A binder for this site on the UspA-domain universal stress protein from Alteromonadales had to deal with two kinds of chemistry at once. Two helical stretches and their neighbouring loops placed nonpolar side chains, which favor burial, among acidic and basic ones, which are costly to take out of water without a partner. The binder was an antibody Fv, and its residues are numbered sequentially along each chain, not by an antibody convention.

The target had this sequence: MSLKHILMPVDLAFNELVEREVSMALKLLDDDGVIDILFVDDTASHRRMAITAVSDRLTEKHSATELAVQAMFDAIIPKWNRGRCIIRHGAVSDEVVAQAKKSNADAIVMASAKPKFRSYLLGSNAAKIVRHAHCSVFVVR

The starting design was: VH: QVQLVQSGAEVKKPGASVKVSCKAFGYTFTSYNIHWVRQAPGQGLEWVGWIDPYKGNTNYAQKFQGRVTMTRDTSISTAYMELSRLRSDDTAVYYCARFVKKYKAFDIWGQGTMVTVSS VL: DIQMTQSPSSVSASVGDRVTIACRASESVVNVLNWYQQRPGKAPQLLIYAASTLQSGVPSRFSGSGSGTDFTLTINSLQPEDFATYYCQQSFEEYSTFGGGTKLEIK

Predicted complex (target, then binder):
Amino acid sequence: MSLKHILMPVDLAFNELVEREVSMALKLLDDDGVIDILFVDDTASHRRMAITAVSDRLTEKHSATELAVQAMFDAIIPKWNRGRCIIRHGAVSDEVVAQAKKSNADAIVMASAKPKFRSYLLGSNAAKIVRHAHCSVFVVR
Amino acid sequence: QVQLVQSGAEVKKPGASVKVSCKAFGYTFTSYNIHWVRQAPGQGLEWVGWIDPYKGNTNYAQKFQGRVTMTRDTSISTAYMELSRLRSDDTAVYYCARFVKKYKAFDIWGQGTMVTVSS
Amino acid sequence: DIQMTQSPSSVSASVGDRVTIACRASESVVNVLNWYQQRPGKAPQLLIYAASTLQSGVPSRFSGSGSGTDFTLTINSLQPEDFATYYCQQSFEEYSTFGGGTKLEIK
């Protein structure tokens, strides 16, 4: 399997598996392969901002989120393998599948949800991504 | 046989320059970055910088900015490191090493070049 | 820059002993941590890359473990040829940083 481009969905709130995800991605990549990270912001307040035009307070939240995602990218992906740091808004599974197709990702590497809760079960987002992705999906437990 | 062969020992005075060569054998020279690492007598390993022999671009440790120049000649599969305005604390063995991007490690090292700076 | 701290700086041991060497990074390097052996008067040689993967030709008595900031090199059943200096090194960044080294001496 020749992998040049891996998409790695990330979660700012639950990142206990992130180093294992990166380790898996690095083992799978070919020489000069890159890793994109994808954060999907699914909060209702973001959509409400677009409707209500309360932009200043939500602009500060967006800037903080962008800085946090960028800081995570820089902390977890080796400089030699950095692709893109991507932020999307919407339903997590939908945005992951859509971004993988848009980027022509060779694979998705992701964590199972809640590793301490019934580790043999996939979370609903992971299950949907595995079902609908057009490329290989590697689920790290 | 994959190897890196370096130029011979050098004795220099303070203020002079030295140019160390590193010739690659047994592999495609332009496919791997060359890093330079030095070791003062009785001391540990200190990274100096790297060159991409395909593109010719470089990255130098802050400590050596303005004093080190790394170049290469792809026609003879040779990398060079030049260190200028030498000081006595530049006395060290200078190694070149091949960097394997997949492993992010130095898998092949040159034999080292002793550079002695003394008045 | 990411700093690498090795301990101990030296250790005396006998043939047949088990030795453990620690390396700590000032920031996470995930698993991008390598170990090198340097015998007196020789260039360093790669032992372990990616924290735990043995380089081809390295004896199985060498092992590496750890991730993030804390890493360990273990040598089981020391042999006479293992008396050398050991260095950890990160390549998470485009620059490399080495630990200060651990000199392994015969007791």

All the structures and binding outcomes described here came from computation, and none was measured in an experiment.

In the starting model, target Trp80 lay against heavy-chain Trp50, Phe99 and Lys104 and light-chain Glu94, and formed hydrogen bonds with the backbone of light-chain Ser91 and Glu93. Light-chain Phe92 covered target Ala75 through Pro78, while light-chain Val30 rested on target Glu19, Val22 and Ile76. Heavy-chain Lys101 formed a salt bridge with target Asp32.

The first trial, heavy-chain Phe99→Ile + light-chain Ser91→Val, was predicted to diminish binding greatly. In the starting design, the Phe99 ring in CDR-H3 had packed against target Trp80, and the Ser91 backbone in CDR-L3 had hydrogen-bonded to the same residue. The variant could not be placed reliably on the target, so its contacts were unknown. Losing an aromatic surface, or crowding the tryptophan with branched side chains, might have been responsible, but the two swaps could not be judged separately. The starting design was retained.

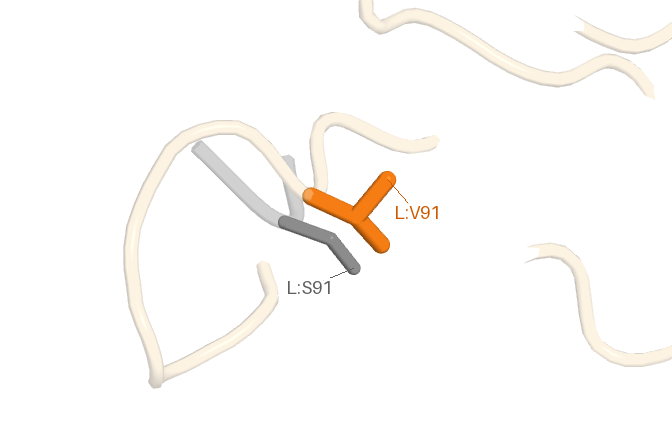
Light-chain Ser91→Val is shown with no target residue near enough to draw, in the close-up colours of gray for the old side chain, orange for the new and blue for the target. The close-ups each come from a single predicted structure, whose polar contacts are dashed; a bond that most other predictions lack is treated as absent in the text.

Heavy-chain Asn33→Leu, in the second trial, was expected to enhance affinity. The asparagine, in CDR-H1, had only grazed target Trp80, whereas leucine packed against it. Leucine is similar in size but carries hydrocarbon in place of a polar amide, which probably made it a better neighbour for the indole ring. Heavy-chain Lys102 also gained contact with target Asp31. This variant became the best design so far.

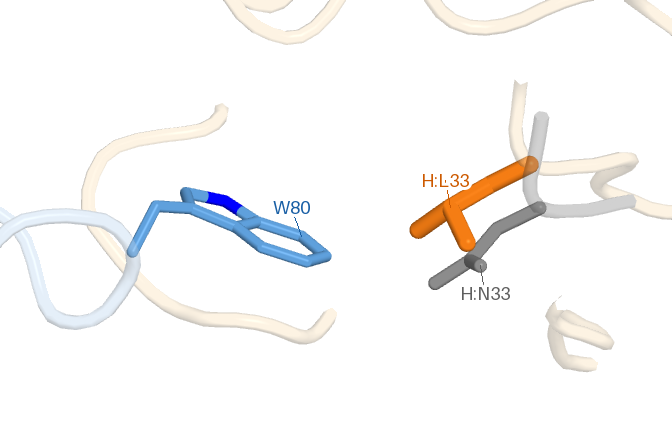
Heavy-chain Asn33→Leu is shown beside target Trp80.

The third trial added light-chain Val29→Ile + Glu94→Asp, and the pair was predicted to boost binding. Position 29, in CDR-L1, made no lasting contact with the target as either residue. In CDR-L3, Asp94 kept the packing against target Lys79 and Trp80 and added a salt bridge to Lys79, while neighbouring light-chain Glu93 gained one to target Arg82. The shorter acid may have aligned these charges better, although an indirect contribution from Ile29 could not be excluded. Both swaps were carried forward with heavy-chain Leu33.

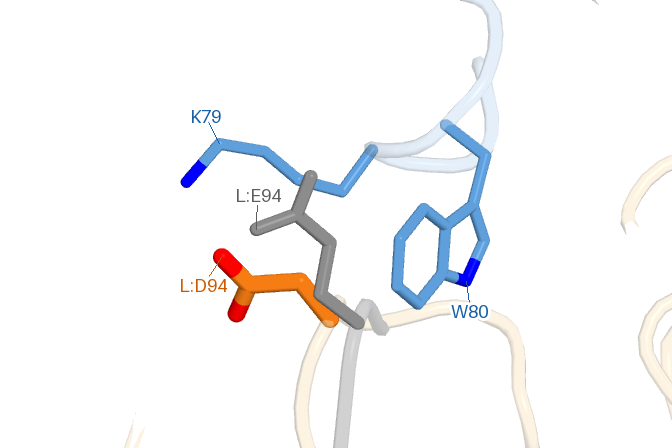
Light-chain Glu94→Asp is shown with target Lys79 and Trp80.

In the fourth trial, heavy-chain Phe99→Tyr + light-chain Glu93→Phe was expected to reduce affinity. Tyrosine still lay against target Trp80, but Phe93 only brushed the target, without the glutamate's salt bridge to Arg82 or its backbone hydrogen bond to Trp80. The target tryptophan also lost its packing with heavy-chain Lys104 and its hydrogen bond to light-chain Ser91. Its surroundings thus appeared to have loosened, though this trial alone could not say through which swap. Neither was kept.

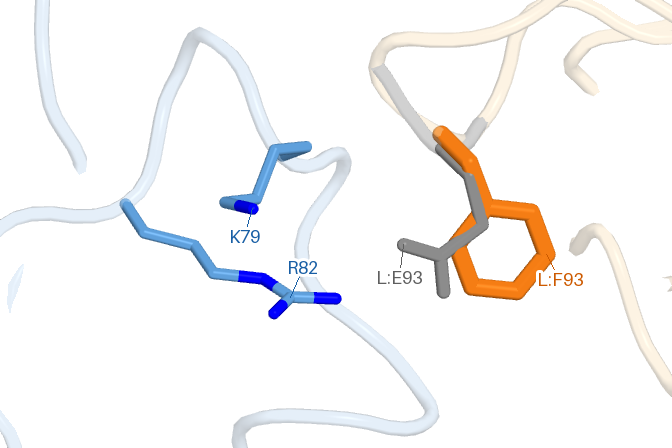
Light-chain Glu93→Phe is shown with target Lys79 and Arg82.

The fifth trial, heavy-chain Phe99→Tyr + light-chain Glu93→Asp, was likewise predicted to diminish binding, and it was set aside. Aspartate preserved the negative charge, yet it lost the bonds to target Trp80 and Arg82 and made only glancing contact. Tyr99 again packed against Trp80, and the same contacts from heavy-chain Lys104 and light-chain Ser91 disappeared. Such similar disruption with very different residues at light-chain position 93 cast suspicion on the added hydroxyl of the shared tyrosine, although that swap was never tested alone.

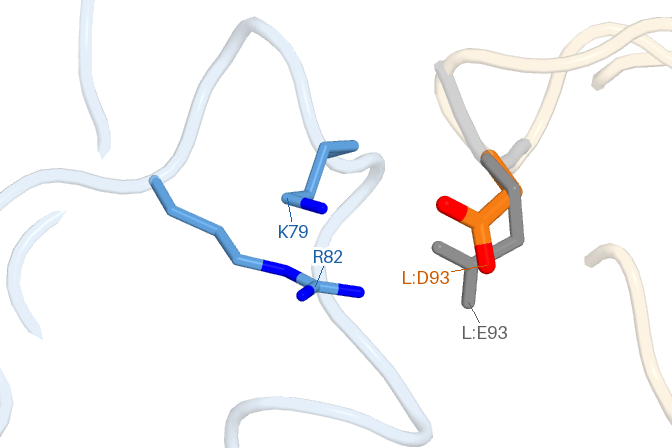
Light-chain Glu93→Asp is shown with target Lys79 and Arg82.

Light-chain Val30→Tyr, the sixth trial, was predicted to be severely damaging. This CDR-L1 position still contacted target Glu19, Val22 and Ile76, but other interactions gave way. Light-chain Ser28 lost its hydrogen bond to target Glu19, light-chain Val32 left target Pro78, and heavy-chain Lys101 lost its salt bridge to target Asp32. A large ring in a space suited to valine may have shifted the whole Fv against the helices. Valine stayed.

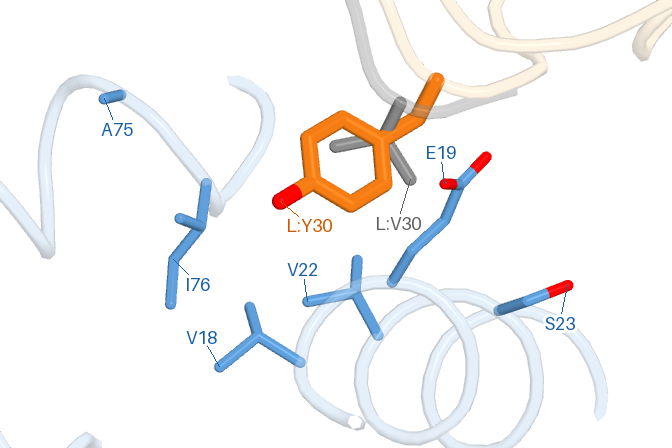
Light-chain Val30→Tyr is shown among target Val18, Glu19, Val22, Ser23, Ala75 and Ile76.

The seventh trial, light-chain Val30→Ile + Glu93→Phe, was predicted to be tolerated, with binding about level with the best design so far. Isoleucine reproduced valine's packing on target Glu19, Val22 and Ile76. Phe93 gave up the salt bridge to target Arg82 but this time kept the backbone hydrogen bond to Trp80. The salt bridge therefore looked dispensable, and heavy-chain Tyr99 became a likelier cause of the loss in the fourth trial. With no gain to show, the pair was not adopted.

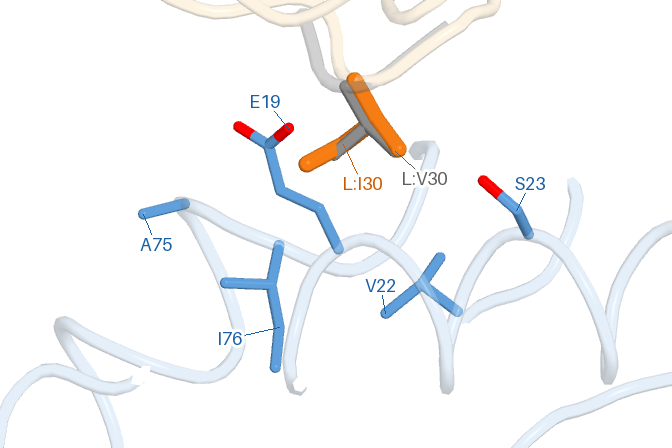
Light-chain Val30→Ile is shown among target Glu19, Val22, Ser23, Ala75 and Ile76.

Light-chain Val30→Phe followed in the eighth trial and was expected to reduce affinity. The ring retained valine's contacts and extended to target Val18, but light-chain Val32 again lost its hold on target Pro78. As with tyrosine, extra bulk at one position seemed to cost packing at another. The penalty was smaller here, perhaps because there was no hydroxyl to accommodate, but the swap was still discarded.

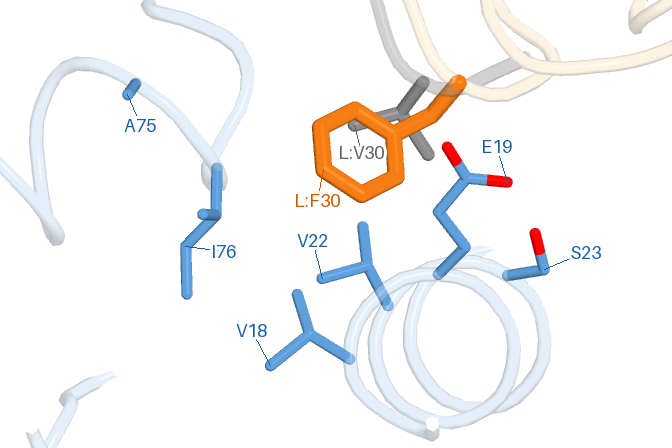
Light-chain Val30→Phe is shown among target Val18, Glu19, Val22, Ser23, Ala75 and Ile76.

For the ninth trial, heavy-chain Phe99→Ala + light-chain Phe92→Arg, the prediction was sharply diminished binding. Alanine no longer held any stable contact with target Trp80. In CDR-L3, Arg92 kept the main-chain hydrogen bond with target Lys79 and bonded to the backbone of Asp74 and Ala75, but of the stretch that phenylalanine had covered it packed only against Ala75. It also brought a positive charge close to target Arg82. Heavy-chain Lys104 lost target Pro78 and Asn81, and light-chain Val30 lost target Ile76. New contacts, from heavy-chain Tyr103 to target Leu26 and from light-chain Val30 to target Ser23, evidently did not compensate. The removal of either ring could have contributed, and both phenylalanines were retained.

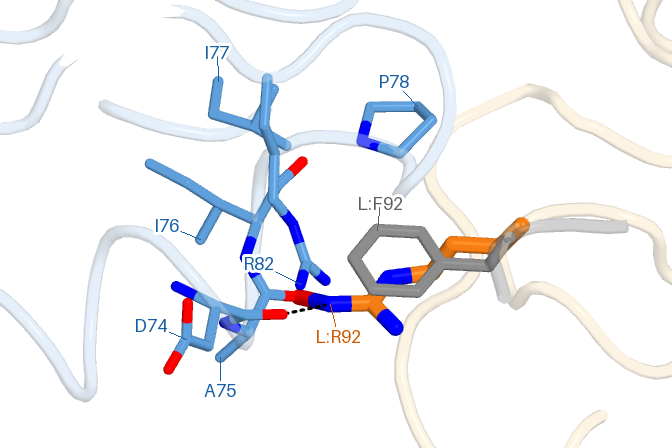
Light-chain Phe92→Arg is shown with target Asp74 through Pro78 and Arg82.

Heavy-chain Lys101→Arg, in the tenth trial, was expected to leave affinity essentially unchanged. The lysine, in CDR-H3, had paired with target Asp32, whereas arginine merely skimmed target Asp31 and Trp80. Salt bridges exposed to water often yield little net energy, which might explain why this one could be lost so cheaply. The best design so far kept its lysine.

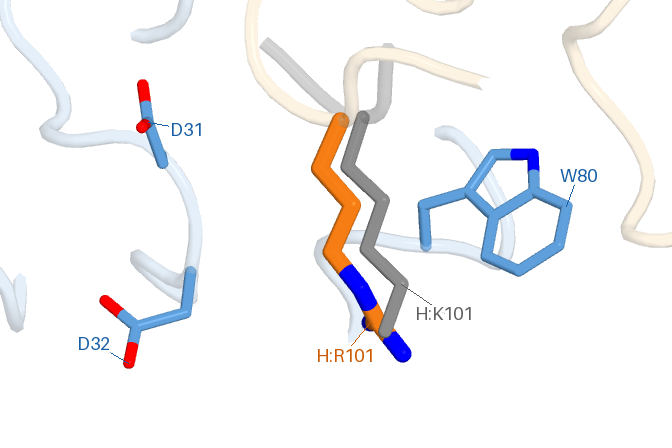
Heavy-chain Lys101→Arg is shown with target Asp31, Asp32 and Trp80.

The eleventh trial, heavy-chain Leu33→Asn + light-chain Asp94→Glu, was predicted to be highly damaging. With these starting residues restored, Asn33 scarcely reached target Trp80, and Glu94 lay against target Lys79 and Trp80 without the salt bridge. Light-chain Ile29 was still present and so appeared unable to sustain the earlier gains by itself. The result supported the combined value of Leu33 and Asp94, and both remained in place.

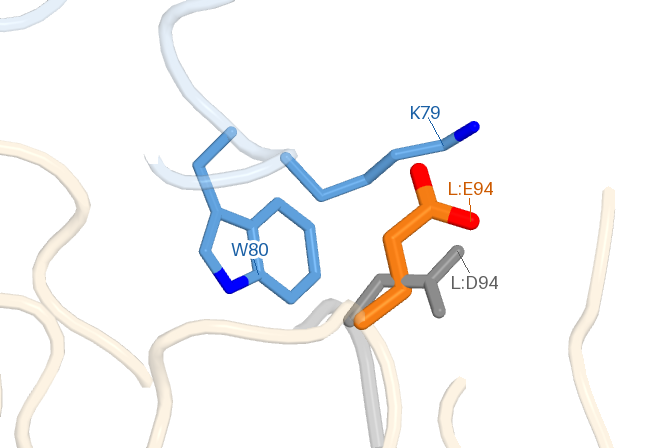
Light-chain Asp94→Glu is shown with target Lys79 and Trp80.

In the twelfth trial, light-chain Asn31→His + Phe92→Leu was expected to reduce affinity substantially. Asn31, in CDR-L1, had lightly touched target Ser23 and Leu26, while Phe92 had spanned target Ala75 through Pro78. No trustworthy arrangement of the new complex emerged. Leucine may have been an inadequate substitute for a broad, flat ring, or histidine may have crowded the helix, but there were no contacts to decide between these readings. Both swaps were dropped.

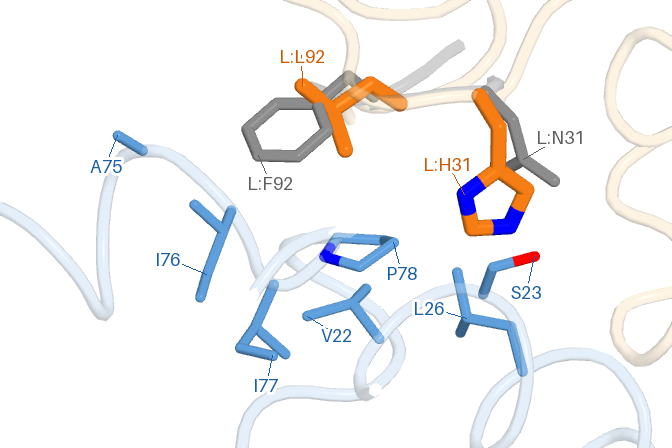
Light-chain Asn31→His + Phe92→Leu is shown with target Val22, Ser23, Leu26 and Ala75 through Pro78.

Light-chain Val30→Glu, the thirteenth trial, was predicted to diminish binding steeply, and it was rejected. Here too the binding geometry was uncertain, so any explanation rested on where valine had been. A carboxylate there would have faced the nonpolar target residues Val22 and Ile76 and the like charge of Glu19, plausibly paying for both burial and repulsion.

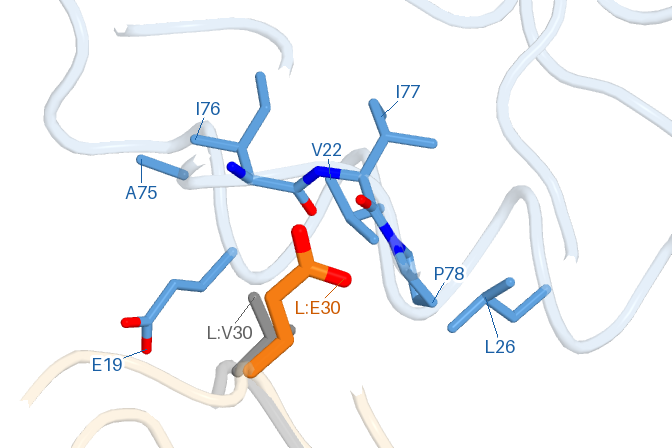
Light-chain Val30→Glu is overlaid on the earlier design's pose, with target Glu19, Val22, Leu26 and Ala75 through Pro78.

The fourteenth trial made light-chain Val30→Ile alone, a swap predicted to be tolerated without appreciable gain or loss. Isoleucine met target Glu19, Val22 and Ile76 just as valine did, suggesting room for one more carbon but no reward for it. Read alongside the seventh trial, this implied that light-chain Glu93→Phe had also been roughly neutral there. Valine was kept.

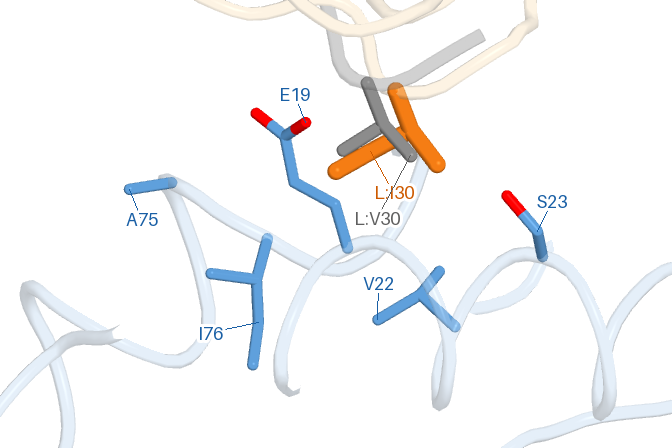
Light-chain Val30→Ile is shown with target Glu19, Val22, Ser23, Ala75 and Ile76.

In the fifteenth trial, heavy-chain Lys104→Asp + light-chain Ser91→Asp was predicted to be very damaging. Lys104, in CDR-H3, had lain along target Pro78 and Trp80 and hydrogen-bonded to Asn81, and the Ser91 backbone had bonded to Trp80. The variant yielded no dependable model of the complex. Aspartate lacks lysine's long hydrocarbon stem, and new negative charges beside the tryptophan would probably have been costly to bury, though the share of each swap was unknown. Neither went forward.

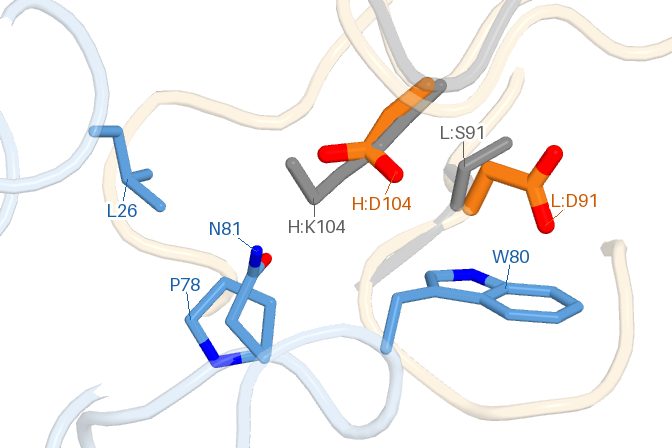
Heavy-chain Lys104→Asp + light-chain Ser91→Asp is overlaid on the earlier design's pose, with target Leu26, Pro78, Trp80 and Asn81.

Light-chain Glu93→Met + Asp94→Tyr, the sixteenth trial, was expected to enhance affinity. The salt bridges to target Arg82 and Lys79 both disappeared. Methionine kept the backbone hydrogen bond to target Trp80 and added packing against Lys79, while tyrosine lay against Lys79 and Trp80 as aspartate had. Heavy-chain Lys101 also gained contact with target Asp31. Covering the target's lysine stem and indole with larger, uncharged side chains may have been worth more than pairing charges, although neither swap could be credited alone. Both were adopted.

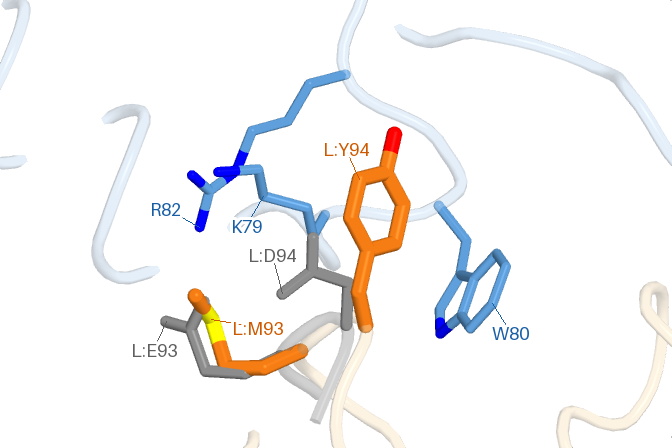
Light-chain Glu93→Met + Asp94→Tyr is shown with target Lys79, Trp80 and Arg82.

That variant was the best design overall. It differed from the start by heavy-chain Asn33→Leu and light-chain Val29→Ile + Glu93→Met + Glu94→Tyr, which together were predicted to boost binding greatly, and its interface was modelled with confidence.

Its sequence was: VH: QVQLVQSGAEVKKPGASVKVSCKAFGYTFTSYLIHWVRQAPGQGLEWVGWIDPYKGNTNYAQKFQGRVTMTRDTSISTAYMELSRLRSDDTAVYYCARFVKKYKAFDIWGQGTMVTVSS VL: DIQMTQSPSSVSASVGDRVTIACRASESIVNVLNWYQQRPGKAPQLLIYAASTLQSGVPSRFSGSGSGTDFTLTINSLQPEDFATYYCQQSFMYYSTFGGGTKLEIK

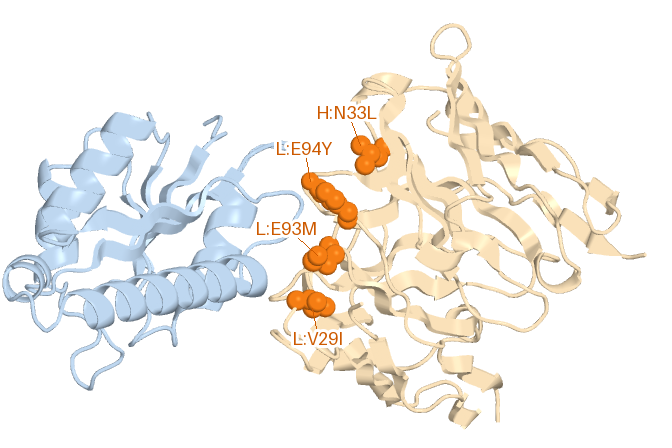
The whole final complex is shown with the target in pale blue, the binder in pale orange and the side chains that differ from the start as orange spheres.

Taken together, the predictions favored a binder that enclosed target Trp80 in aromatic and aliphatic surface, supplied by heavy-chain Leu33, Trp50, Phe99 and the stem of Lys104, while the backbone at light-chain positions 91 and 93 provided hydrogen bonds. They favored keeping light-chain Phe92 across target Ala75 through Pro78, and a compact branched residue, valine or isoleucine, at light-chain position 30. Beside target Lys79, light-chain methionine and tyrosine at positions 93 and 94 were preferred as a pair to the acids, and the salt bridges to target Asp32 and Arg82 appeared expendable.

The predictions argued against aromatic or acidic side chains at light-chain position 30. On the less direct evidence of paired swaps, they also argued against replacing heavy-chain Phe99 or light-chain Phe92, and against placing acids at heavy-chain position 104 and light-chain position 91. Despite its many charges, this site was predicted to reward closely fitted nonpolar packing that left the backbone hydrogen bonds around its tryptophan undisturbed.